# Fitting two helices to a DUF4440 domain

How does a small helical protein grip a surface made mostly of β-strands? The site on this DUF4440 domain-containing protein from Bacteroidota mixed leucines, isoleucines and valines with polar side chains and exposed backbone. A partner had to cover the greasy parts without stranding the polar groups among them.

The target sequence: MNLPTRAQDAHATLAAAFNTGDLATVLSMYDYNGIIVPEPGKPVSGREQFEEAVKAILSIKGKMEIKTVYCLQTGNLAIGRSEWSITDGDDVKIKSKGIELMQQQPDGTWKIVIDHAFGALENV

The starting design, a 64-residue minibinder: GRKPFSLENFDRLISQLEELAEKFNEEPDDSPESKELYDEIARSAQALMKAAEEMKAEEEEEQQ

Predicted complex (target, then binder):
Amino acid sequence: MNLPTRAQDAHATLAAAFNTGDLATVLSMYDYNGIIVPEPGKPVSGREQFEEAVKAILSIKGKMEIKTVYCLQTGNLAIGRSEWSITDGDDVKIKSKGIELMQQQPDGTWKIVIDHAFGALENV
Amino acid sequence: GRKPFSLENFDRLISQLEELAEKFNEEPDDSPESKELYDEIARSAQALMKAAEEMKAEEEEEQQ
Repeated sequence: MNLPTRAQDAHATLAAAFNTGDLATVLSMYDYNGIIVPEPGKPVSGREQFEEAVKAILSIKGKMEIKTVYCLQTGNLAIGRSEWSITDGDDVKIKSKGIELMQQQPDGTWKIVIDHAFGALENV
Repeated sequence: GRKPFSLENFDRLISQLEELAEKFNEEPDDSPESKELYDEIARSAQALMKAAEEMKAEEEEEQQ
């Protein structure tokens, strides 16, 4: 699986990575020292804790779908709003909106530095 | 003095960036107001990146 060369393709690439079920493939989409917020108000940093958060999401049975609502690029940074879900047939396991800060790497590919999977402004 | 990294400051910066991006995306246009909002988003994104680097530095200290 190739890393995205455009910021607006990052969400689709991430969904494809999740749907492989392979941890290393999903982790490749994130900066090594990336920050994920897998629950509102609970940012996770540090490689071990980050990997455990990703593993927890991977453990949810279903297909990941991610729609990019918008992607605002400023230089080598981009802010993406996502609407995402994990659905097993007709059973919606989880559905939310995220906000992602992404950074372009020296090789021209994009990685996610911060993934706030539930959005900081969502009260529910 | 310097302001040390904190989870409260990190959460505040994420919320600020998200709010700015939502405002811009509601009705994007070429107005001076929308252009200034876009510039503010750029500055907020840079501030958030700096906060993330500070969190990374603290983790490296804890691993020693």

All structures and binding effects here came from computation, not measurement. Each mutant was built on the best design so far, the incumbent, and compared with it.

## Along helix 1

D11F+E22D was predicted to be beneficial and became the incumbent. The binder's D11 had only grazed the target's G41, whereas phenylalanine covered V37, G41 and P43. At binder position 22, aspartate kept the hydrogen bond to the target's Y70 and the salt bridge to R81, and added a backbone hydrogen bond with Y70. Either the new nonpolar cover or the extra bond could have helped.

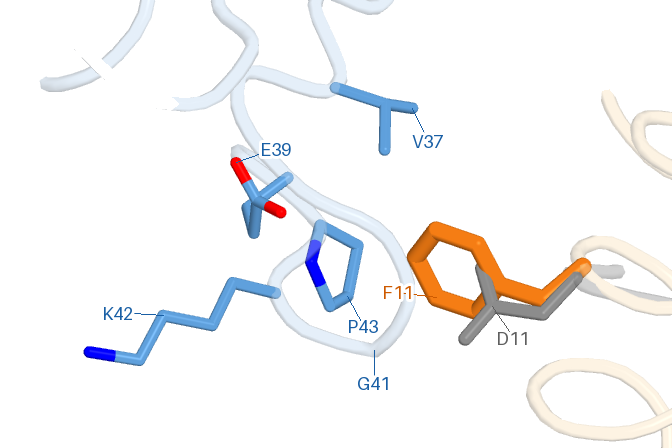
D11F near the target's V37, G41 and P43, with the old side chain gray, the new one orange and target residues blue. These views use one predicted model apiece and draw its polar contacts as dashes; a bond that most other predictions lack is treated as absent in the text.

F11L+I14M also came out ahead in the prediction and was carried forward. Leucine retained only the target's G41, methionine lay against H116 as isoleucine had, and the binder's F10 gained contact with the target's P43. The smaller leucine may have let its neighbor settle, though the contacts did not clearly explain the gain.

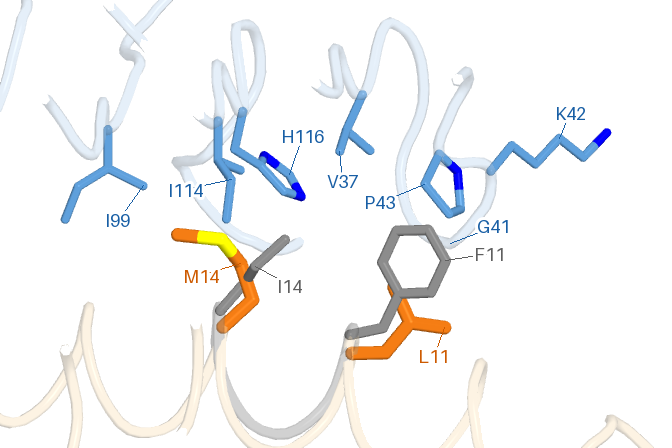
F11L+I14M beside the target's G41, P43 and H116.

## The middle of the sheet

I41E+E59D was predicted to be strongly deleterious, and no reliable bound structure emerged. In the incumbent, the binder's I41 sat at the fringe of the target's L72 and I79, while E59 hydrogen-bonded to the target's S45. A carboxylate near those hydrocarbons would be hard to solvate, and a shorter acid might miss the serine.

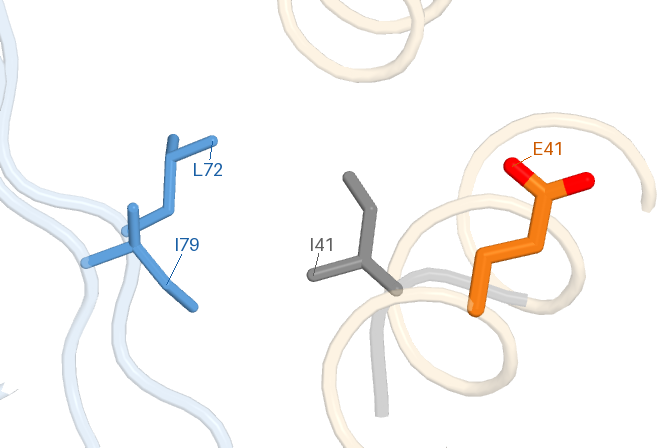
I41E overlaid on the incumbent's pose, near the target's L72 and I79.

For L17F+I41D, the predicted effect was strongly negative, again without a trustworthy pose. The binder's L17 had rested on the target's I79. A ring might crowd that spot, but the shared feature with the previous mutant was an acid at binder position 41, facing a nonpolar patch.

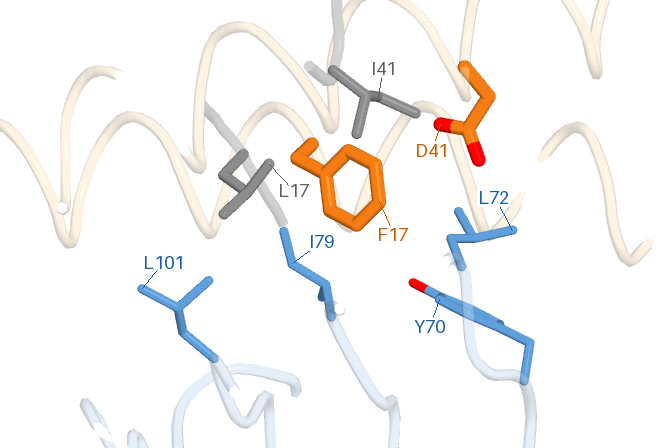
L17F+I41D with the target's L72 and I79.

## Around the target's Y70 and R81

E18D+D22N was expected to be a much weaker binder. Shortening the binder's E18 preserved its salt bridge to the target's R81 and its contact with I99, but lost G119. Asparagine at binder position 22 traded its salt bridge for a hydrogen bond to R81 and let go of Y70. Reduced reach and lost charge were both plausible costs.

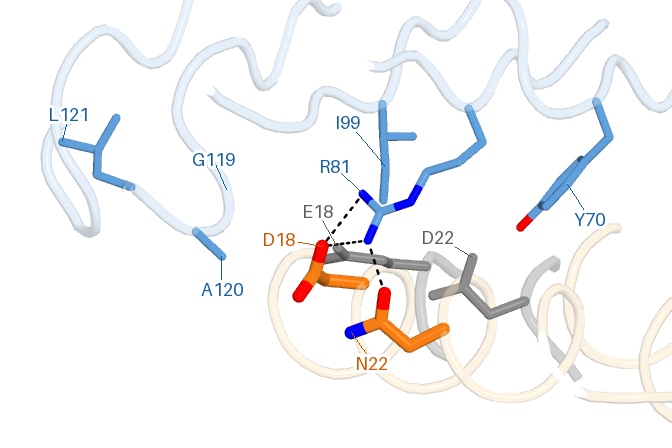
E18D+D22N among the target's Y70, R81, I99 and G119.

A21I+D22L fell far behind in the prediction. Isoleucine added the target's I99 to the Y70 contact that alanine had made. Leucine, however, could not replace aspartate's bonds to Y70 and R81, and the binder's E18 lost its salt bridge too. Extra hydrocarbon apparently did not pay for dismantling this polar network.

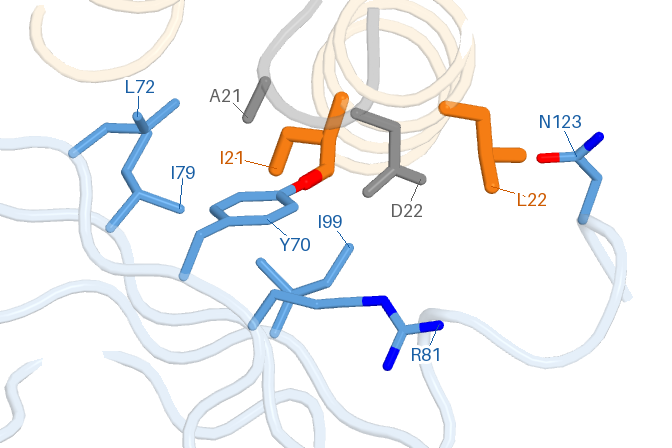
A21I+D22L near the target's Y70, R81 and I99.

The predicted effect of E8R+N25Y was positive, making it the new incumbent. Binder position 8 had no lasting target contact before or after. At position 25, asparagine had touched only the target's Y70, while tyrosine spread over V69 as well. The broader ring was the likelier contributor, although the changes were not tested separately.

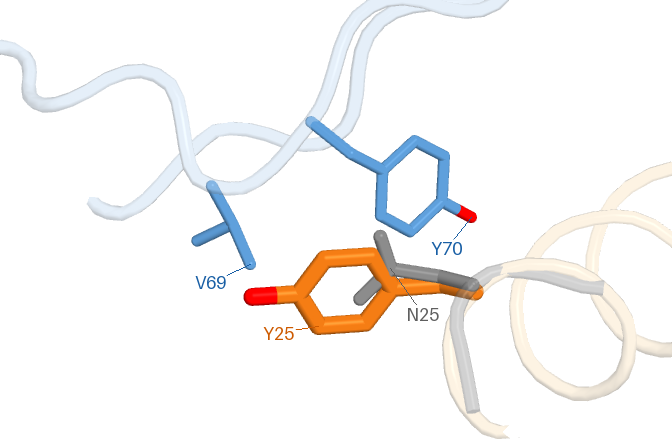
N25Y against the target's V69 and Y70.

## Toward the target's C-terminal end

M14R+E59Q was predicted to be highly deleterious. Arginine still met the target's H116, but brought a charge where methionine had offered a neutral, flexible chain. On helix 2, glutamine lost glutamate's hydrogen bond to the target's S45, and the binder's L48 slipped off the target's L101. Either change could have been responsible.

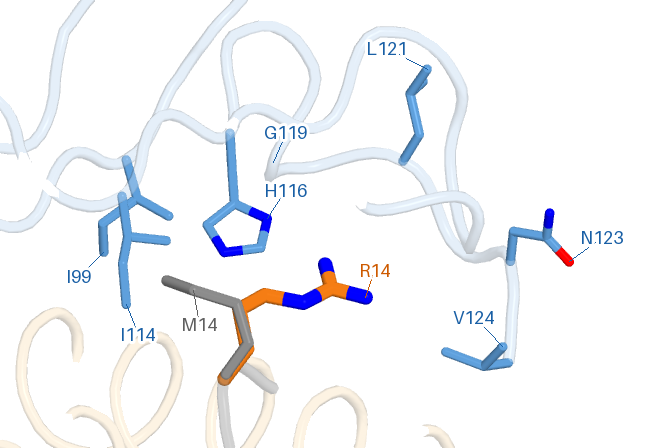
M14R near the target's I99, I114 and H116.

L11F+E18R was neutral in the prediction, so the incumbent stayed. Phenylalanine reached the target's V37, P43 and H116 in addition to G41. Arginine gave up the salt bridge to R81 but lay along the target's I99 and A120. From this mutant alone, a gain at one position might have hidden a loss at the other.

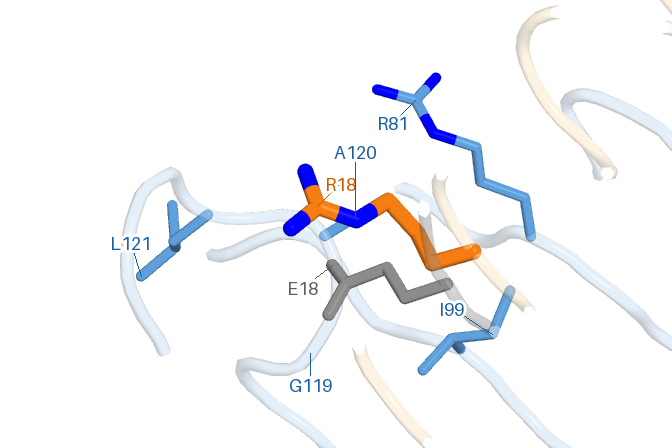
E18R with the target's R81, I99 and A120.

L7E+E18R was likewise predicted to be neutral and was not kept. Binder position 7 touched the target's P43 as either leucine or glutamate, and arginine again met I99 and A120. Two neutral results with different partners suggested that this salt bridge was dispensable, perhaps because arginine's long chain supplied useful packing.

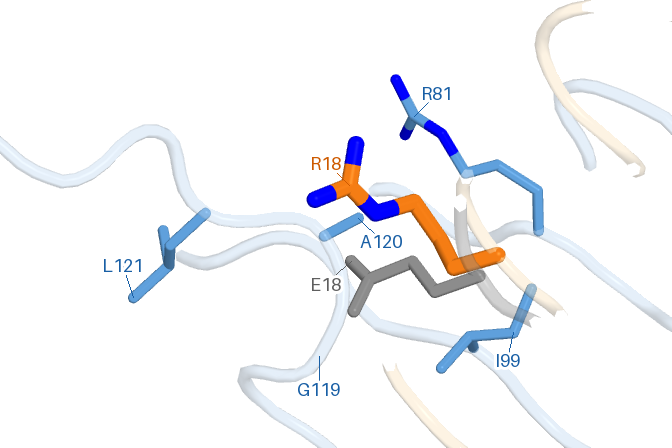
E18R, from L7E+E18R, beside the target's R81, I99 and A120.

S15I+E18D came out far behind in the prediction. Binder position 15 shifted from the target's L121 to E122, putting a hydrocarbon beside an acid. Aspartate again kept the R81 salt bridge while losing G119 and the close fit against R81. Set against the arginine results, this hinted that length mattered more than charge at position 18.

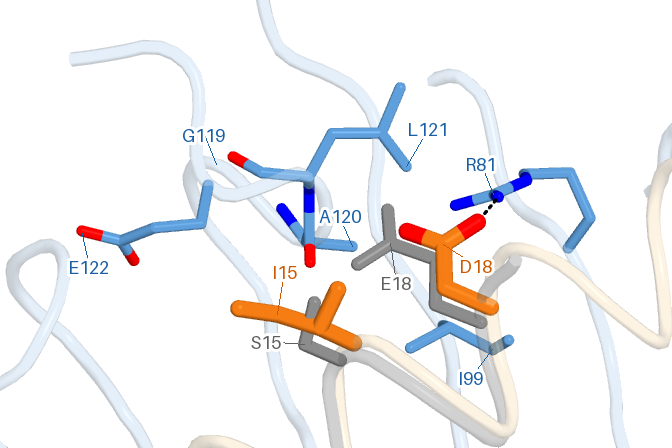
S15I+E18D near the target's R81, G119, L121 and E122.

With R8Y+L17D, the predicted effect was severely negative, and the model found no convincing complex. Binder position 8 had made no stable contact, so suspicion fell on the aspartate, which put a charge where leucine had covered the target's I79.

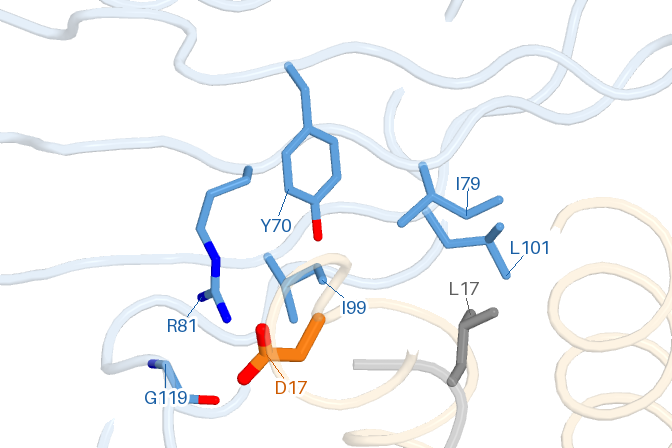
L17D superimposed on the incumbent's pose, by the target's I79, I99 and L101.

## The loop edge and the hydrophobic center

F10A+K56D was expected to be a far weaker binder. The binder's F10 had spanned the target's I35, P43 and I114, and alanine held none of them. K56 had hydrogen-bonded to the backbone of the target's N33, whereas aspartate lost that bond and sat near the like-charged D31. Lost packing and repulsion probably both contributed.

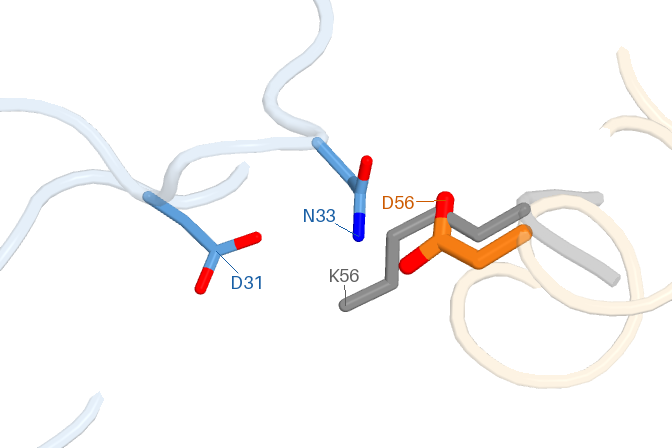
K56D near the target's D31 and N33, with the old binder overlaid on the new pose.

L17M+E18N was predicted to be strongly deleterious. Methionine maintained leucine's contact with the target's I79, but asparagine kept only I99, abandoning R81 and G119. This fitted the idea that short side chains served binder position 18 poorly, without clearing the methionine.

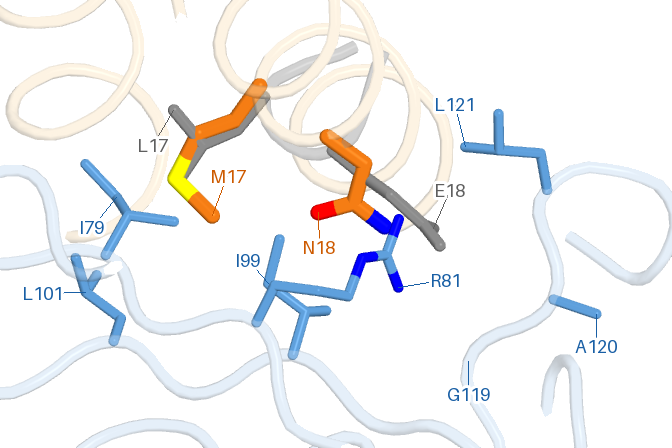
L17M+E18N among the target's I79, R81, I99 and G119.

## Along helix 2

A45M+E59L came out behind in the prediction. The binder's A45 had hardly reached the sheet, while methionine touched the target's L77, A78, I79 and L101. Yet the binder's L48 lost L101, and leucine at position 59 exchanged the hydrogen bond to the target's S45 for contact with P43 and V44. The methionine may have displaced existing packing, or the missing bond may have outweighed it.

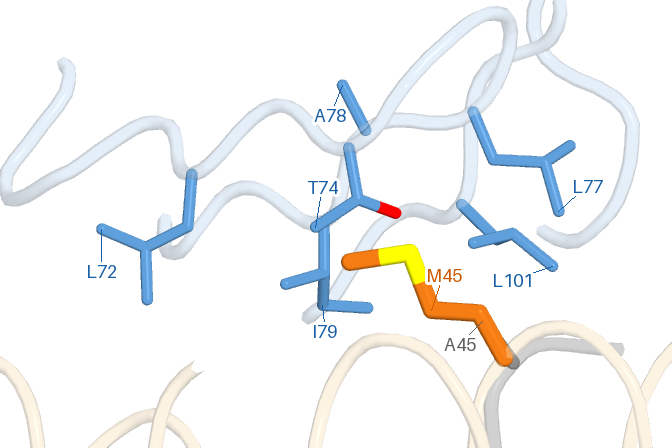
A45M facing the target's L77, A78, I79 and L101.

L17A+E59R had a negative predicted effect. Alanine nearly lost touch with the target's I79, and arginine bonded to the backbone of P43 instead of to S45. The setback was milder than in the other mutants at binder position 17, though their different partner changes prevented a clean comparison.

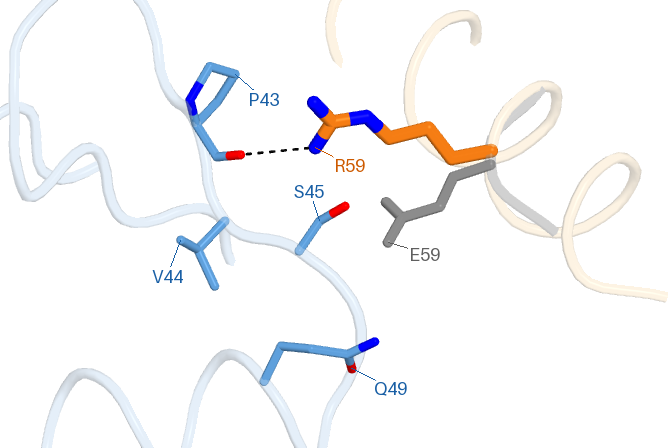
E59R beside the target's P43 and S45.

Y38F+K56Y was expected to be a much weaker binder. Removing the hydroxyl from the binder's Y38 erased its hydrogen bond to the backbone of the target's Q73, although the ring stayed on T74. Tyrosine at binder position 56 still bonded to the target's N33, but no longer through that residue's backbone, and it left I35. The two backbone bonds may have helped fix the helix in place.

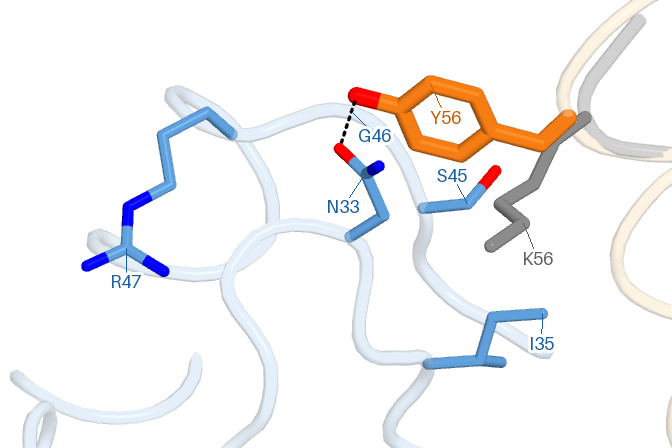
K56Y near the target's N33, I35, S45 and G46.

For M55H+E59D, the prediction was strongly negative. Histidine kept methionine's contact with the target's I35 and bonded to S45, but lost P43. Aspartate made no persistent contact, and the binder's K56 lost its bond to the target's N33 backbone. The new bond to the serine apparently could not offset these losses.

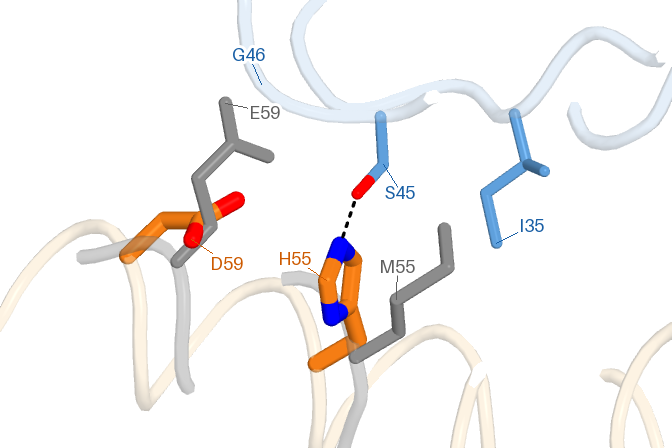
M55H+E59D by the target's I35 and S45, with the old binder overlaid on the new pose.

## The assembled interface

The best design carried E8R+D11L+I14M+E22D+N25Y, all on helix 1. It was predicted to be a far stronger binder than the start, with a confidently modelled interface.

Its sequence: GRKPFSLRNFLRLMSQLEELADKFYEEPDDSPESKELYDEIARSAQALMKAAEEMKAEEEEEQQ

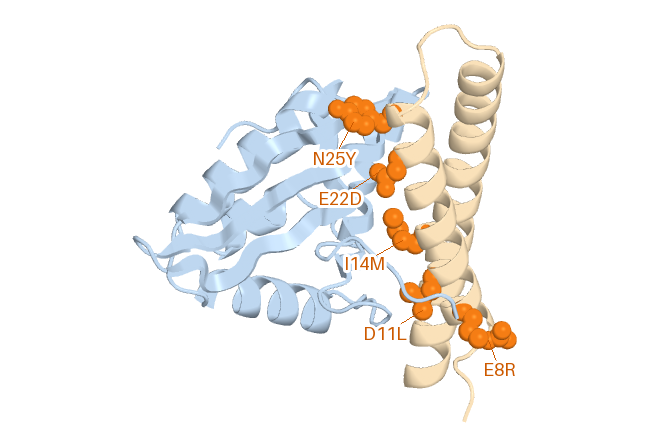
The final complex, with the target pale blue, the binder pale orange and side chains that differ from the start as orange spheres.

## What this target wants

The predictions favored nonpolar cover across the sheet: the binder's F10 over the target's I35, P43 and I114, L17 over I79, and L48 and M49 around L101. They also favored uncharged, hydrophobic residues at binder positions 11 and 14, and tyrosine at 25 over the target's V69 and Y70.

Around that core, they favored an acid at binder position 22, with aspartate engaging the target's Y70 and R81, and a long side chain at 18, either glutamate or arginine. On helix 2, the preferred hydrogen bonds ran from the binder's Y38 to the target's Q73 backbone, from K56 to the N33 backbone, and from E59 to S45, with methionine at binder position 55 covering the target's I35 and P43. Every mutant that replaced E59 was predicted to be weaker.

Since the changes came in pairs, these assignments remained inferences. Within that limit, the predictions argued against acids at binder positions 17, 41 and 56, against shrinking F10 or E18, and against buying extra hydrophobic contact at the expense of an existing polar network.